Biochemist: The target is the bacterial sulfur carrier protein ThiS: MRVRYGQQEYEFAERMSVRKLLERLGVLPETVVVVRNEEIVTEDEMLDINDEVELIRVVSGGRAGV

The starting binder is an antibody Fv, numbered sequentially along each chain: VH: EVQLVESGGGLVRPGRSLRLSCTVSGFDLSISDMSWVRQAPGKGLEWISFIRNKNLEYTKEYAASVKGRFTISRDDSKNIAYLQMNSLKTEDTAVYYCTRGKYPLLVGDNPETYGVWGQGTTVTVSS VL: DIQMTQSPSSLSASVGDRVTITCRTSQDIDDDLAWYQQKPGKAPKLLIFDASKLRTGVPSRFSGSGSGTVFTLTISSLQPEDFAAYYCQQYGSRPYTFGQGTRLEIK

Structure prediction before any mutation:
Amino acid sequence: MRVRYGQQEYEFAERMSVRKLLERLGVLPETVVVVRNEEIVTEDEMLDINDEVELIRVVSGGRAGV
Amino acid sequence: EVQLVESGGGLVRPGRSLRLSCTVSGFDLSISDMSWVRQAPGKGLEWISFIRNKNLEYTKEYAASVKGRFTISRDDSKNIAYLQMNSLKTEDTAVYYCTRGKYPLLVGDNPETYGVWGQGTTVTVSS
Amino acid sequence: DIQMTQSPSSLSASVGDRVTITCRTSQDIDDDLAWYQQKPGKAPKLLIFDASKLRTGVPSRFSGSGSGTVFTLTISSLQPEDFAAYYCQQYGSRPYTFGQGTRLEIK
């Protein structure tokens, strides 16, 4: 899967949960909104090899203004 | 050719400070997460600190054994990572290695340049 | 902190033997485990990452397996250059702890 966060794009060649992705990037779950193929997903949801994923930083420790 | 070269080790008395440097070549430090791992004489490996790249906001972590005394930092423009070691103790005597993290793997980067280690620099803390 | 226990602590074997080293973790780390080889006076070298993925350039006689809390490194036919210390490391949860090491010696 391809994961965009900030100005960088990361590549993972395996299926994993959102929780595992955030742990591998060292990103605290409360600091981002995770978007899989244009849909918001939660920590327990799965990401597949061909998914396009974006992590969107939240500004104030709450949900982003989405 | 990938190289990580640690420097700044030496013999110091307890309570003193040292600054270690890790000079990298063969990969772009600015996109890399970097760690320090040490090995006391005749002992195993101990992870002591890491620092994330700029995109991951330079987030830092420390092992409990060094927290409050050691500071990890980096200068991406010089391709150098640092470990400032203050209030050194005899227990800090070790070979200190810098390493490039196994993650995160950037799209288009060479995967063989991840998880590589330097040769180490020796720190001896003795009265 | 996740405790990492390697078995055995030391091992003697002959060239050509099949060797297995085990790493047990105190918590489930999924597959976030690496194996390193370290020869005397040298830096560790990464052999296996993500429990079972062989790093490019590492001989195919090395293999890793396991997930969760029990992991193994196998050398299918021991060669003279395989005498070293071997370490597992977890990176499923910070701090990224190492096992205590296994010393592999020639018989």
């Amino acid at each position: 899967m391809r994961v965009r966060y900030g100005q960088q794009e990361y590549e993972f060649a395996e299926r994993m949960s959102v929780r595992k992705l955030l742990e591998r990037l060292g990103v605290l779950p409360e600091t981002v909104v995770v978007v899989r193929n244009e849909e918001i997903v939660t920590e327990d949801e799965m990401l597949d090899i061909n998914d396009e994923v974006e992590l969107i930083r939240v500004v104030s420790g709450g949900r982003a203004g989405v | 050719e990938v190289q990580l070269v640690e420097s700044g080790g030496g013999l110091v008395r307890p309570g003193r400070s040292l600054r270690l440097s890790c000079t990298v070549s063969g990969f772009d430090l600015s996109i890399s997460d970097m760690s320090w791992v040490r090995q006391a004489p005749g002992k195993g490996l101990e992870w002591i600190s890491f620092i994330r790249n700029k995109n991951l906001e330079y987030t830092k972590e420390y092992a409990a054994s060094v927290k409050g005394r050691f500071t990890i930092s980096r200068d991406d423009s010089k391709n150098i990572a640092y470990l400032q070691m203050n209030s050194l103790k005899t227990e800090d005597t070790a070979v200190y290695y810098c390493t490039r993290g196994k993650y995160p793997l950037l799209v288009g980067d060479n995967p063989e340049t991840y998880g590589v280690w330097g040769q180490g620099t020796t720190v001896t803390v003795s009265s | 902190d996740i405790q990492m226990t390697q078995s055995p602590s030391s091992l003697s074997a002959s060239v050509g033997d099949r060797v297995t080293i085990t790493c047990r973790t105190s918590q489930d780390i999924d597959d976030d485990l690496a194996w390193y080889q370290q020869k005397p006076g040298k830096a560790p070298k990464l052999l296996i990452f993500d429990a079972s993925k062989l790093r490019t350039g590492v001989p195919s006689r090395f293999s890793g397996s396991g997930s969760g809390t029990v992991f193994t490194l196998t050398i299918s036919s021991l060669q003279p250059e395989d005498f070293a210390a071997y370490y597992c490391q977890q990176y499923g949860s910070r701090p990224y702890t190492f096992g205590q090491g296994t010393r592999l010696e020639i018989k």

What does the site look like?

Structural biologist: Every structure and outcome here is a model's prediction, with nothing measured in an assay. Heavy CDR-H3 pairs its backbone with the target strand at Glu9 and Glu11 and rests against Tyr10. Heavy CDR-H2 meets the target's Tyr5 to Gln8 stretch and Arg57. Aspartates on the light chain face the target's helical Lys20 and Arg24.

Biochemist: The first trial combines heavy N53Q, heavy L105I and light G92K. How does it compare with the start?

Structural biologist: It is far superior by the score and becomes the template, our running best. Heavy Asn53 only grazes the target, whereas the longer glutamine hydrogen bonds to and packs against target Tyr10. Light Lys92 adds a salt bridge to target Glu23, which glycine cannot offer. Heavy Ile105 keeps the backbone hydrogen bond to target Glu11. The new polar contacts plausibly help, but no substitution is tested alone.

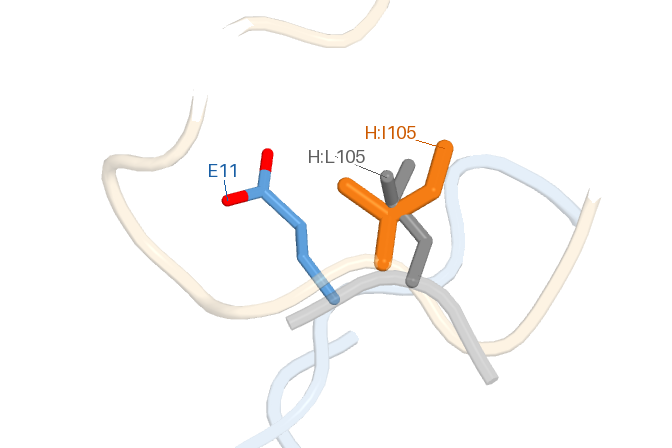
Heavy L105I beside target Glu11, with the old side chain gray, the new one orange and target residues blue. Throughout, dashed lines are the polar contacts of just the one model drawn; the text goes by what most predictions agree on, which may be fewer bonds.

Biochemist: What about heavy N55S, heavy I105L and light D50H?

Structural biologist: That is far inferior by the score, with no reliable docking. In the template, heavy Asn55 hydrogen bonds to target Tyr10 and the backbone of Tyr5 and Gln7, a network serine may be too short to span. Histidine at light 50 also removes the charge that pairs with target Arg24.

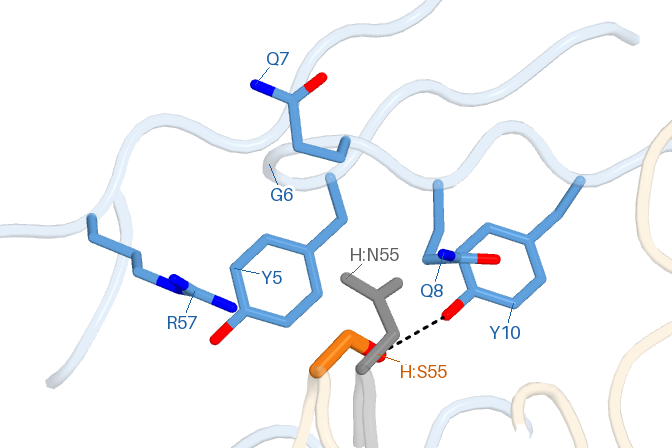
Heavy N55S with target Tyr5 to Gln8, Tyr10 and Arg57.

Biochemist: And heavy P104M alone?

Structural biologist: By the score it is far inferior, and its placement is uncertain. Heavy Pro104 in CDR-H3 packs against target Tyr10 and Leu25. Methionine is hydrophobic too, so I infer that proline's compact shape or its restraint on the backbone matters.

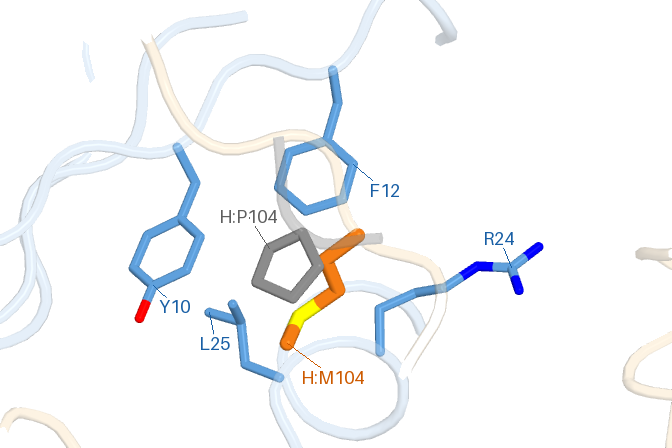
Heavy P104M among target Tyr10, Phe12, Arg24 and Leu25.

Biochemist: How do heavy N55Q and L56Y fare with light D31H and D32G?

Structural biologist: The combination is far inferior by the score and yields no trustworthy complex. Glutamine lengthens the heavy 55 amide, and tyrosine adds a polar ring where heavy Leu56 touches target Tyr5. The light substitutions remove carboxylates that bridge to target Lys20 and, for light Asp32, Arg24. Any of these could contribute.

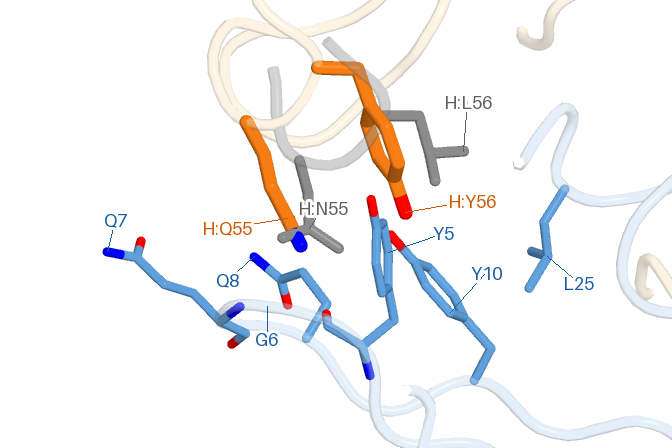
Heavy N55Q and L56Y overlaid on the template's pose, near target Tyr5 to Gln8, Tyr10 and Leu25.

Biochemist: Take heavy I31T, Y103N, P104F and L106P together.

Structural biologist: They give a design far inferior by the score, which the model cannot place confidently. Heavy Ile31 is peripheral, but heavy Tyr103 lies against target Arg24 and heavy Leu106 against target Gln8 and Tyr10. Removing one proline and inserting another may distort the strand pairing of CDR-H3.

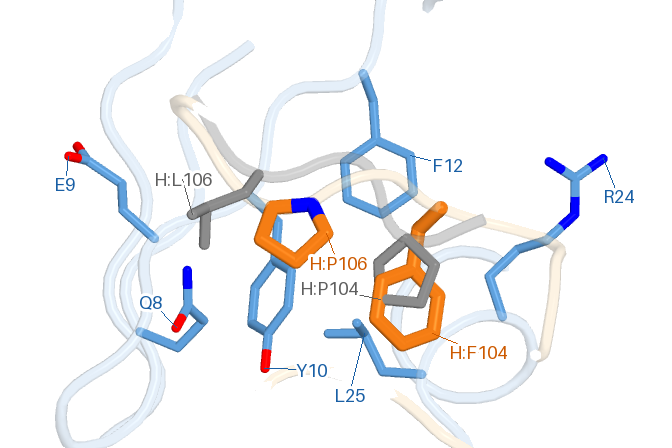
Heavy P104F and L106P with target Gln8 to Tyr10, Phe12, Arg24 and Leu25.

Biochemist: What does heavy L56P do by itself?

Structural biologist: It too is far inferior by the score, leaving the binding mode unresolved. Leucine here packs on target Tyr5. Proline has less reach and no backbone NH, and it may bend CDR-H2 right beside heavy Asn55.

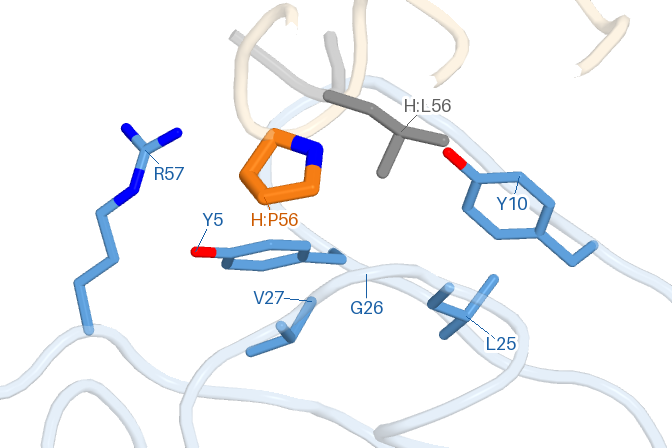
Heavy L56P near target Tyr5, Tyr10, Leu25 to Val27 and Arg57.

Biochemist: How about heavy L106I with heavy V107N?

Structural biologist: The pair is far inferior by the score, with no dependable pose. Heavy Val107 pairs its backbone with target Glu9 and packs against Arg2 and Glu9 to Glu11. Asparagine is more polar and less suited to a strand, while isoleucine's earlier branch at heavy 106 may disturb the fit against target Tyr10.

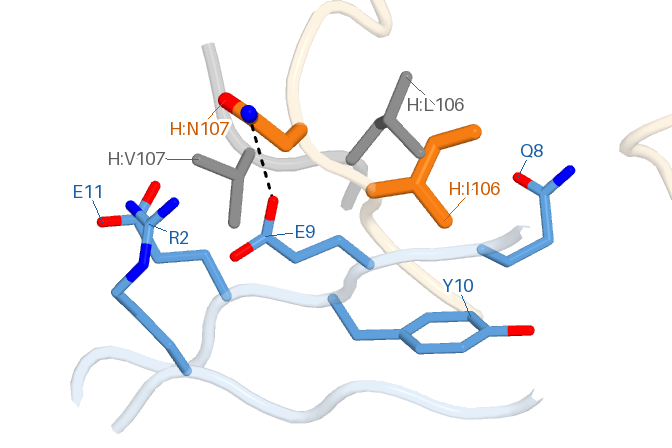
Heavy V107N and L106I beside target Arg2 and Gln8 to Glu11.

Biochemist: Suppose we have heavy Q53N, heavy V107I and light K92G.

Structural biologist: The result is far inferior by the score. Restoring heavy Asn53 loses the hydrogen bond to target Tyr10. Restoring light Gly92 loses its salt bridge to target Glu23, although light Arg94 takes up that partner. Heavy Ile107 keeps the strand pairing but no longer packs on target Arg2. This fits a benefit from heavy Gln53 and light Lys92, though the isoleucine may share the blame.

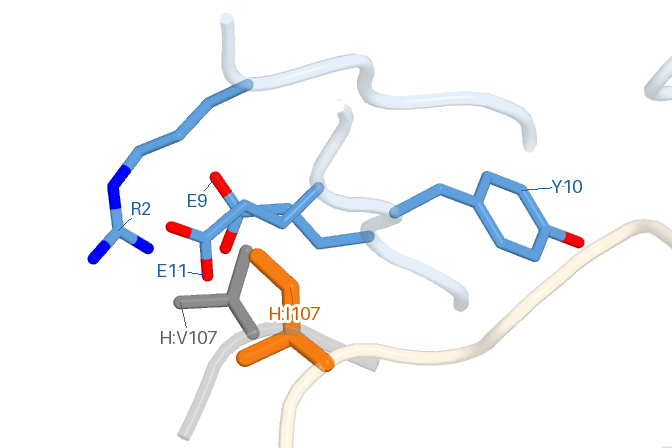
Heavy V107I with target Arg2, Glu9, Tyr10 and Glu11.

Biochemist: What comes of heavy E57Y and light D31N?

Structural biologist: This design is superior by the score, so both substitutions enter the template. Heavy Glu57 forms a salt bridge with target Arg57, whereas tyrosine packs against and hydrogen bonds to both that arginine and target Tyr5. Light Asn31 trades a salt bridge to target Lys20 for a hydrogen bond and removes a negative charge near target Glu14. Broader packing, less repulsion or both may outweigh the lost ion pairs.

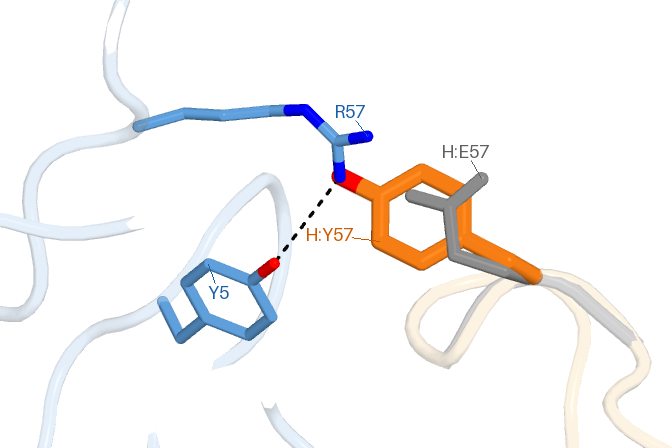
Heavy E57Y beside target Tyr5 and Arg57.

Biochemist: And heavy R52Y, L56F, Y57R and Y103Q?

Structural biologist: Against the new template, that set is far inferior by the score and docks unreliably. It removes heavy Arg52, which hydrogen bonds to the backbone of target Arg24, and the heavy Tyr103 ring that touches target Phe12 and Arg24. Arginine at heavy 57 could repel target Arg57. The effect of enlarging heavy Leu56 cannot be separated from these.

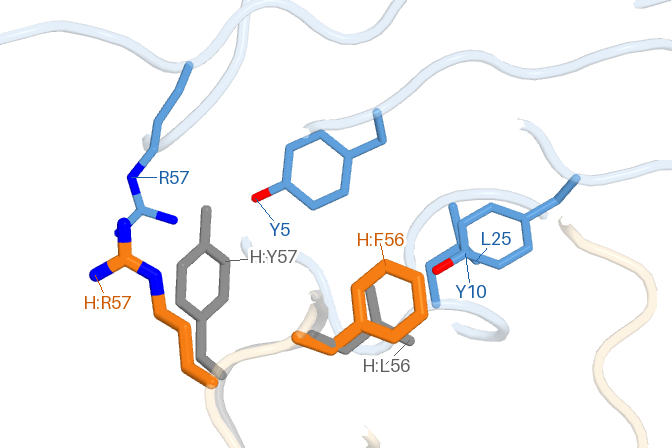
Heavy L56F and Y57R overlaid on the template's pose, with target Tyr5, Tyr10, Leu25 and Arg57.

Biochemist: Where do heavy I31L, N55Y, Y57N and G108L leave us?

Structural biologist: With a variant far inferior by the score and no convincing complex. A bulky ring replaces the heavy Asn55 amide, while heavy 57 loses its ring against target Tyr5 and Arg57. Heavy Ile31 and Gly108 only brush target Gln8 and Glu11, respectively, though replacing glycine could strain CDR-H3.

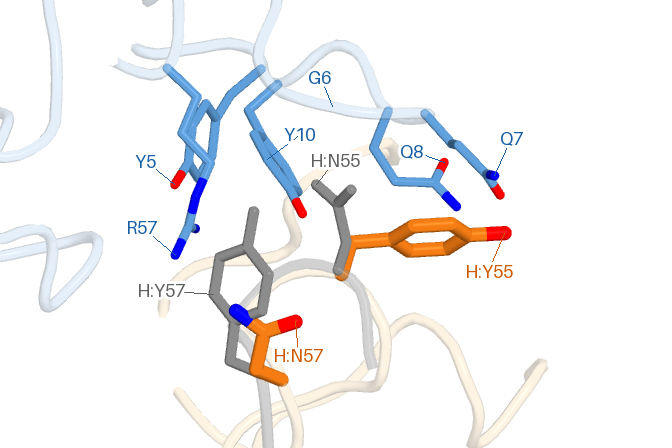
Heavy N55Y and Y57N overlaid on the template's pose, near target Tyr5 to Gln8, Tyr10 and Arg57.

Biochemist: Consider heavy N55D, heavy Y57N and light D32V.

Structural biologist: By the score, this is again far inferior, and the pose is in doubt. Aspartate matches asparagine's size, but its side chain cannot donate hydrogen bonds to the target backbone. The heavy Tyr57 packing also goes, and light Val32 cannot form salt bridges with target Lys20 and Arg24.

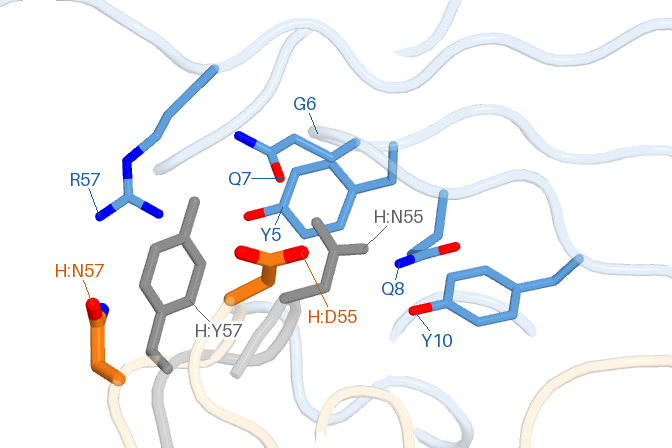
Heavy N55D and Y57N overlaid on the template's pose, beside target Tyr5 to Gln8, Tyr10 and Arg57.

Biochemist: What happens with heavy I105Y and light S93T?

Structural biologist: They leave the design far inferior by the score. Heavy Tyr105 keeps the backbone bond to target Glu11 and adds packing on target Phe12, while light 93 makes no consistent target contact before or after. The contacts do not explain the drop.

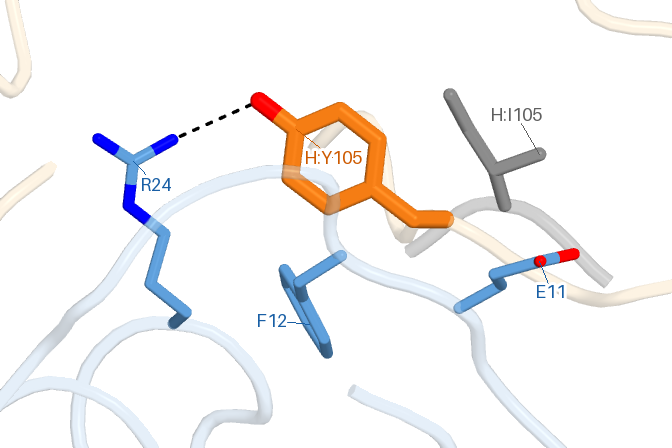
Heavy I105Y with target Glu11, Phe12 and Arg24.

Biochemist: And heavy L56F on its own?

Structural biologist: It is superior by the score and joins the template. Leucine touches target Tyr5 and Leu25, and phenylalanine extends that to Tyr10 and Val27, apparently filling a hydrophobic patch more completely. Heavy Arg52 gains hydrogen bonds to the backbone of target Leu25 and Gly26, although heavy Gln53, Tyr57 and Tyr103 each lose some packing. The earlier loss involving L56F therefore probably reflects its companion substitutions.

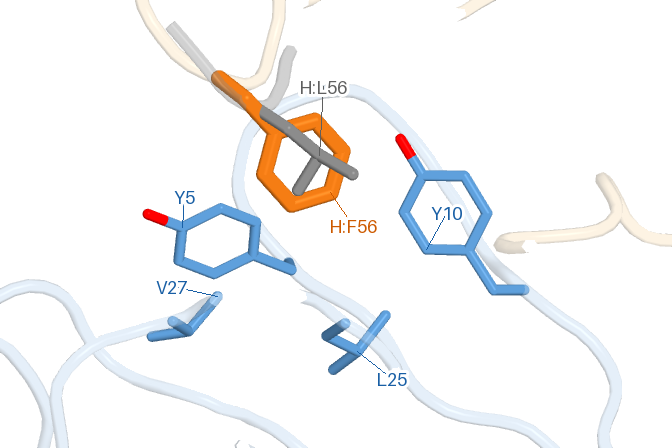
Heavy L56F among target Tyr5, Tyr10, Leu25 and Val27.

Biochemist: How do heavy I31T, K102L and Y103D do with light K92R?

Structural biologist: Together they are superior by the score, and all are carried forward. Light Arg92 keeps the salt bridge to target Glu23 and adds packing on Glu23 and Lys20, despite sharing the lysine's charge. Heavy 102, previously without a stable contact, now hydrogen bonds through its backbone to target Arg24. Heavy Asp103 gives up most of tyrosine's contact with that arginine, while heavy Pro104 gains packing on it and target Phe12. Heavy Thr31 stays peripheral.

There are costs: light Asn31 and Asp50 lose their bonds to target Arg24, and light Lys53 loses its bridge to target Glu14. Closer packing around the helix may compensate, but no single substitution can take the credit.

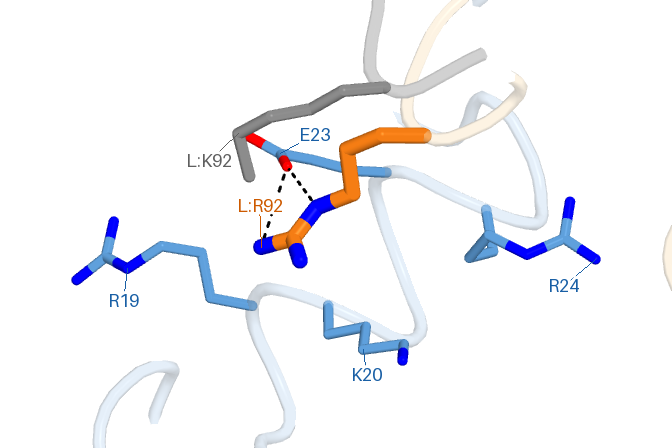
Light K92R near target Arg19, Lys20, Glu23 and Arg24.

Biochemist: What of heavy N55D with light N31D and D32I?

Structural biologist: That variant is far inferior by the score, without a credible pose. Heavy 55 again loses its side-chain hydrogen bond donor. Light Asp31 puts a negative charge where asparagine hydrogen bonds to target Glu14, and light Ile32 gives up the salt bridges to target Lys20 and Arg24.

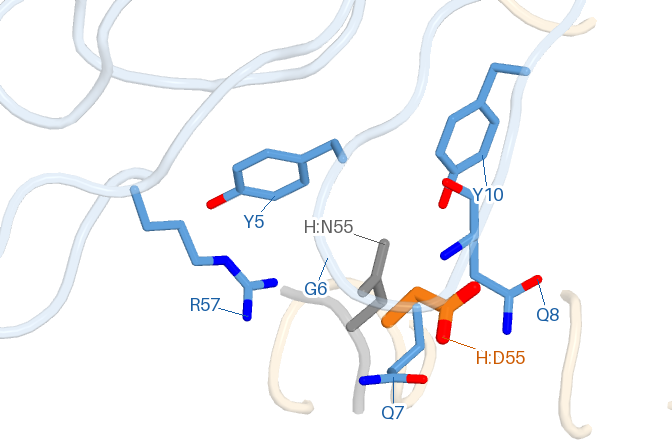
Heavy N55D overlaid on the template's pose, with target Tyr5 to Gln8, Tyr10 and Arg57.

Biochemist: Which design is best overall?

Structural biologist: The template carrying heavy I31T, N53Q, L56F, E57Y, K102L, Y103D and L105I, plus light D31N and G92R. It is far superior to the start by the score, with a confidently predicted interface.

Its sequence is: VH: EVQLVESGGGLVRPGRSLRLSCTVSGFDLSTSDMSWVRQAPGKGLEWISFIRQKNFYYTKEYAASVKGRFTISRDDSKNIAYLQMNSLKTEDTAVYYCTRGLDPILVGDNPETYGVWGQGTTVTVSS VL: DIQMTQSPSSLSASVGDRVTITCRTSQDIDNDLAWYQQKPGKAPKLLIFDASKLRTGVPSRFSGSGSGTVFTLTISSLQPEDFAAYYCQQYRSRPYTFGQGTRLEIK

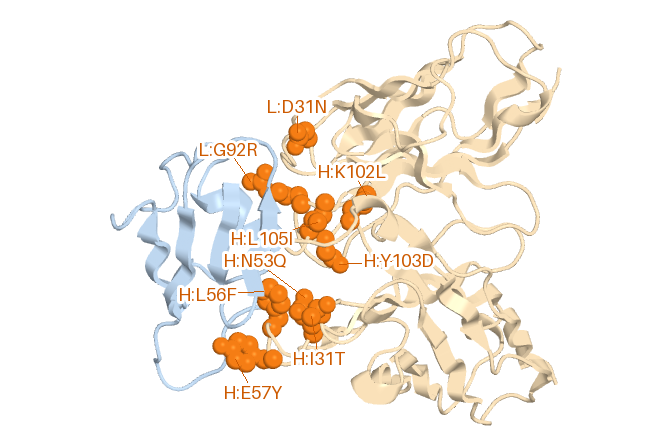
The whole final complex, with the target pale blue, the binder pale orange and side chains that differ from the start as orange spheres.

Biochemist: So what does this target want from a binder?

Structural biologist: The predictions favor a CDR-H3 that pairs with the target's Glu9 to Glu11 strand, with proline at heavy 104 and aliphatic side chains at heavy 105 to 107. In CDR-H2, they favor phenylalanine at heavy 56 against the target's hydrophobic patch, tyrosine at heavy 57 against target Arg57, and hydrogen bonding from heavy Arg52, Gln53 and Asn55. The light chain does best with neutral Asn31 near target Glu14, acidic Asp32 facing target Lys20 and Arg24, and a long basic residue at light 92 for target Glu23.

The clearest things to avoid are proline at heavy 56 and methionine in place of heavy Pro104, each unfavorable alone. Every variant that replaces heavy Asn55 or light Asp32 also fares much worse, though always alongside other substitutions, so the predictions support keeping both.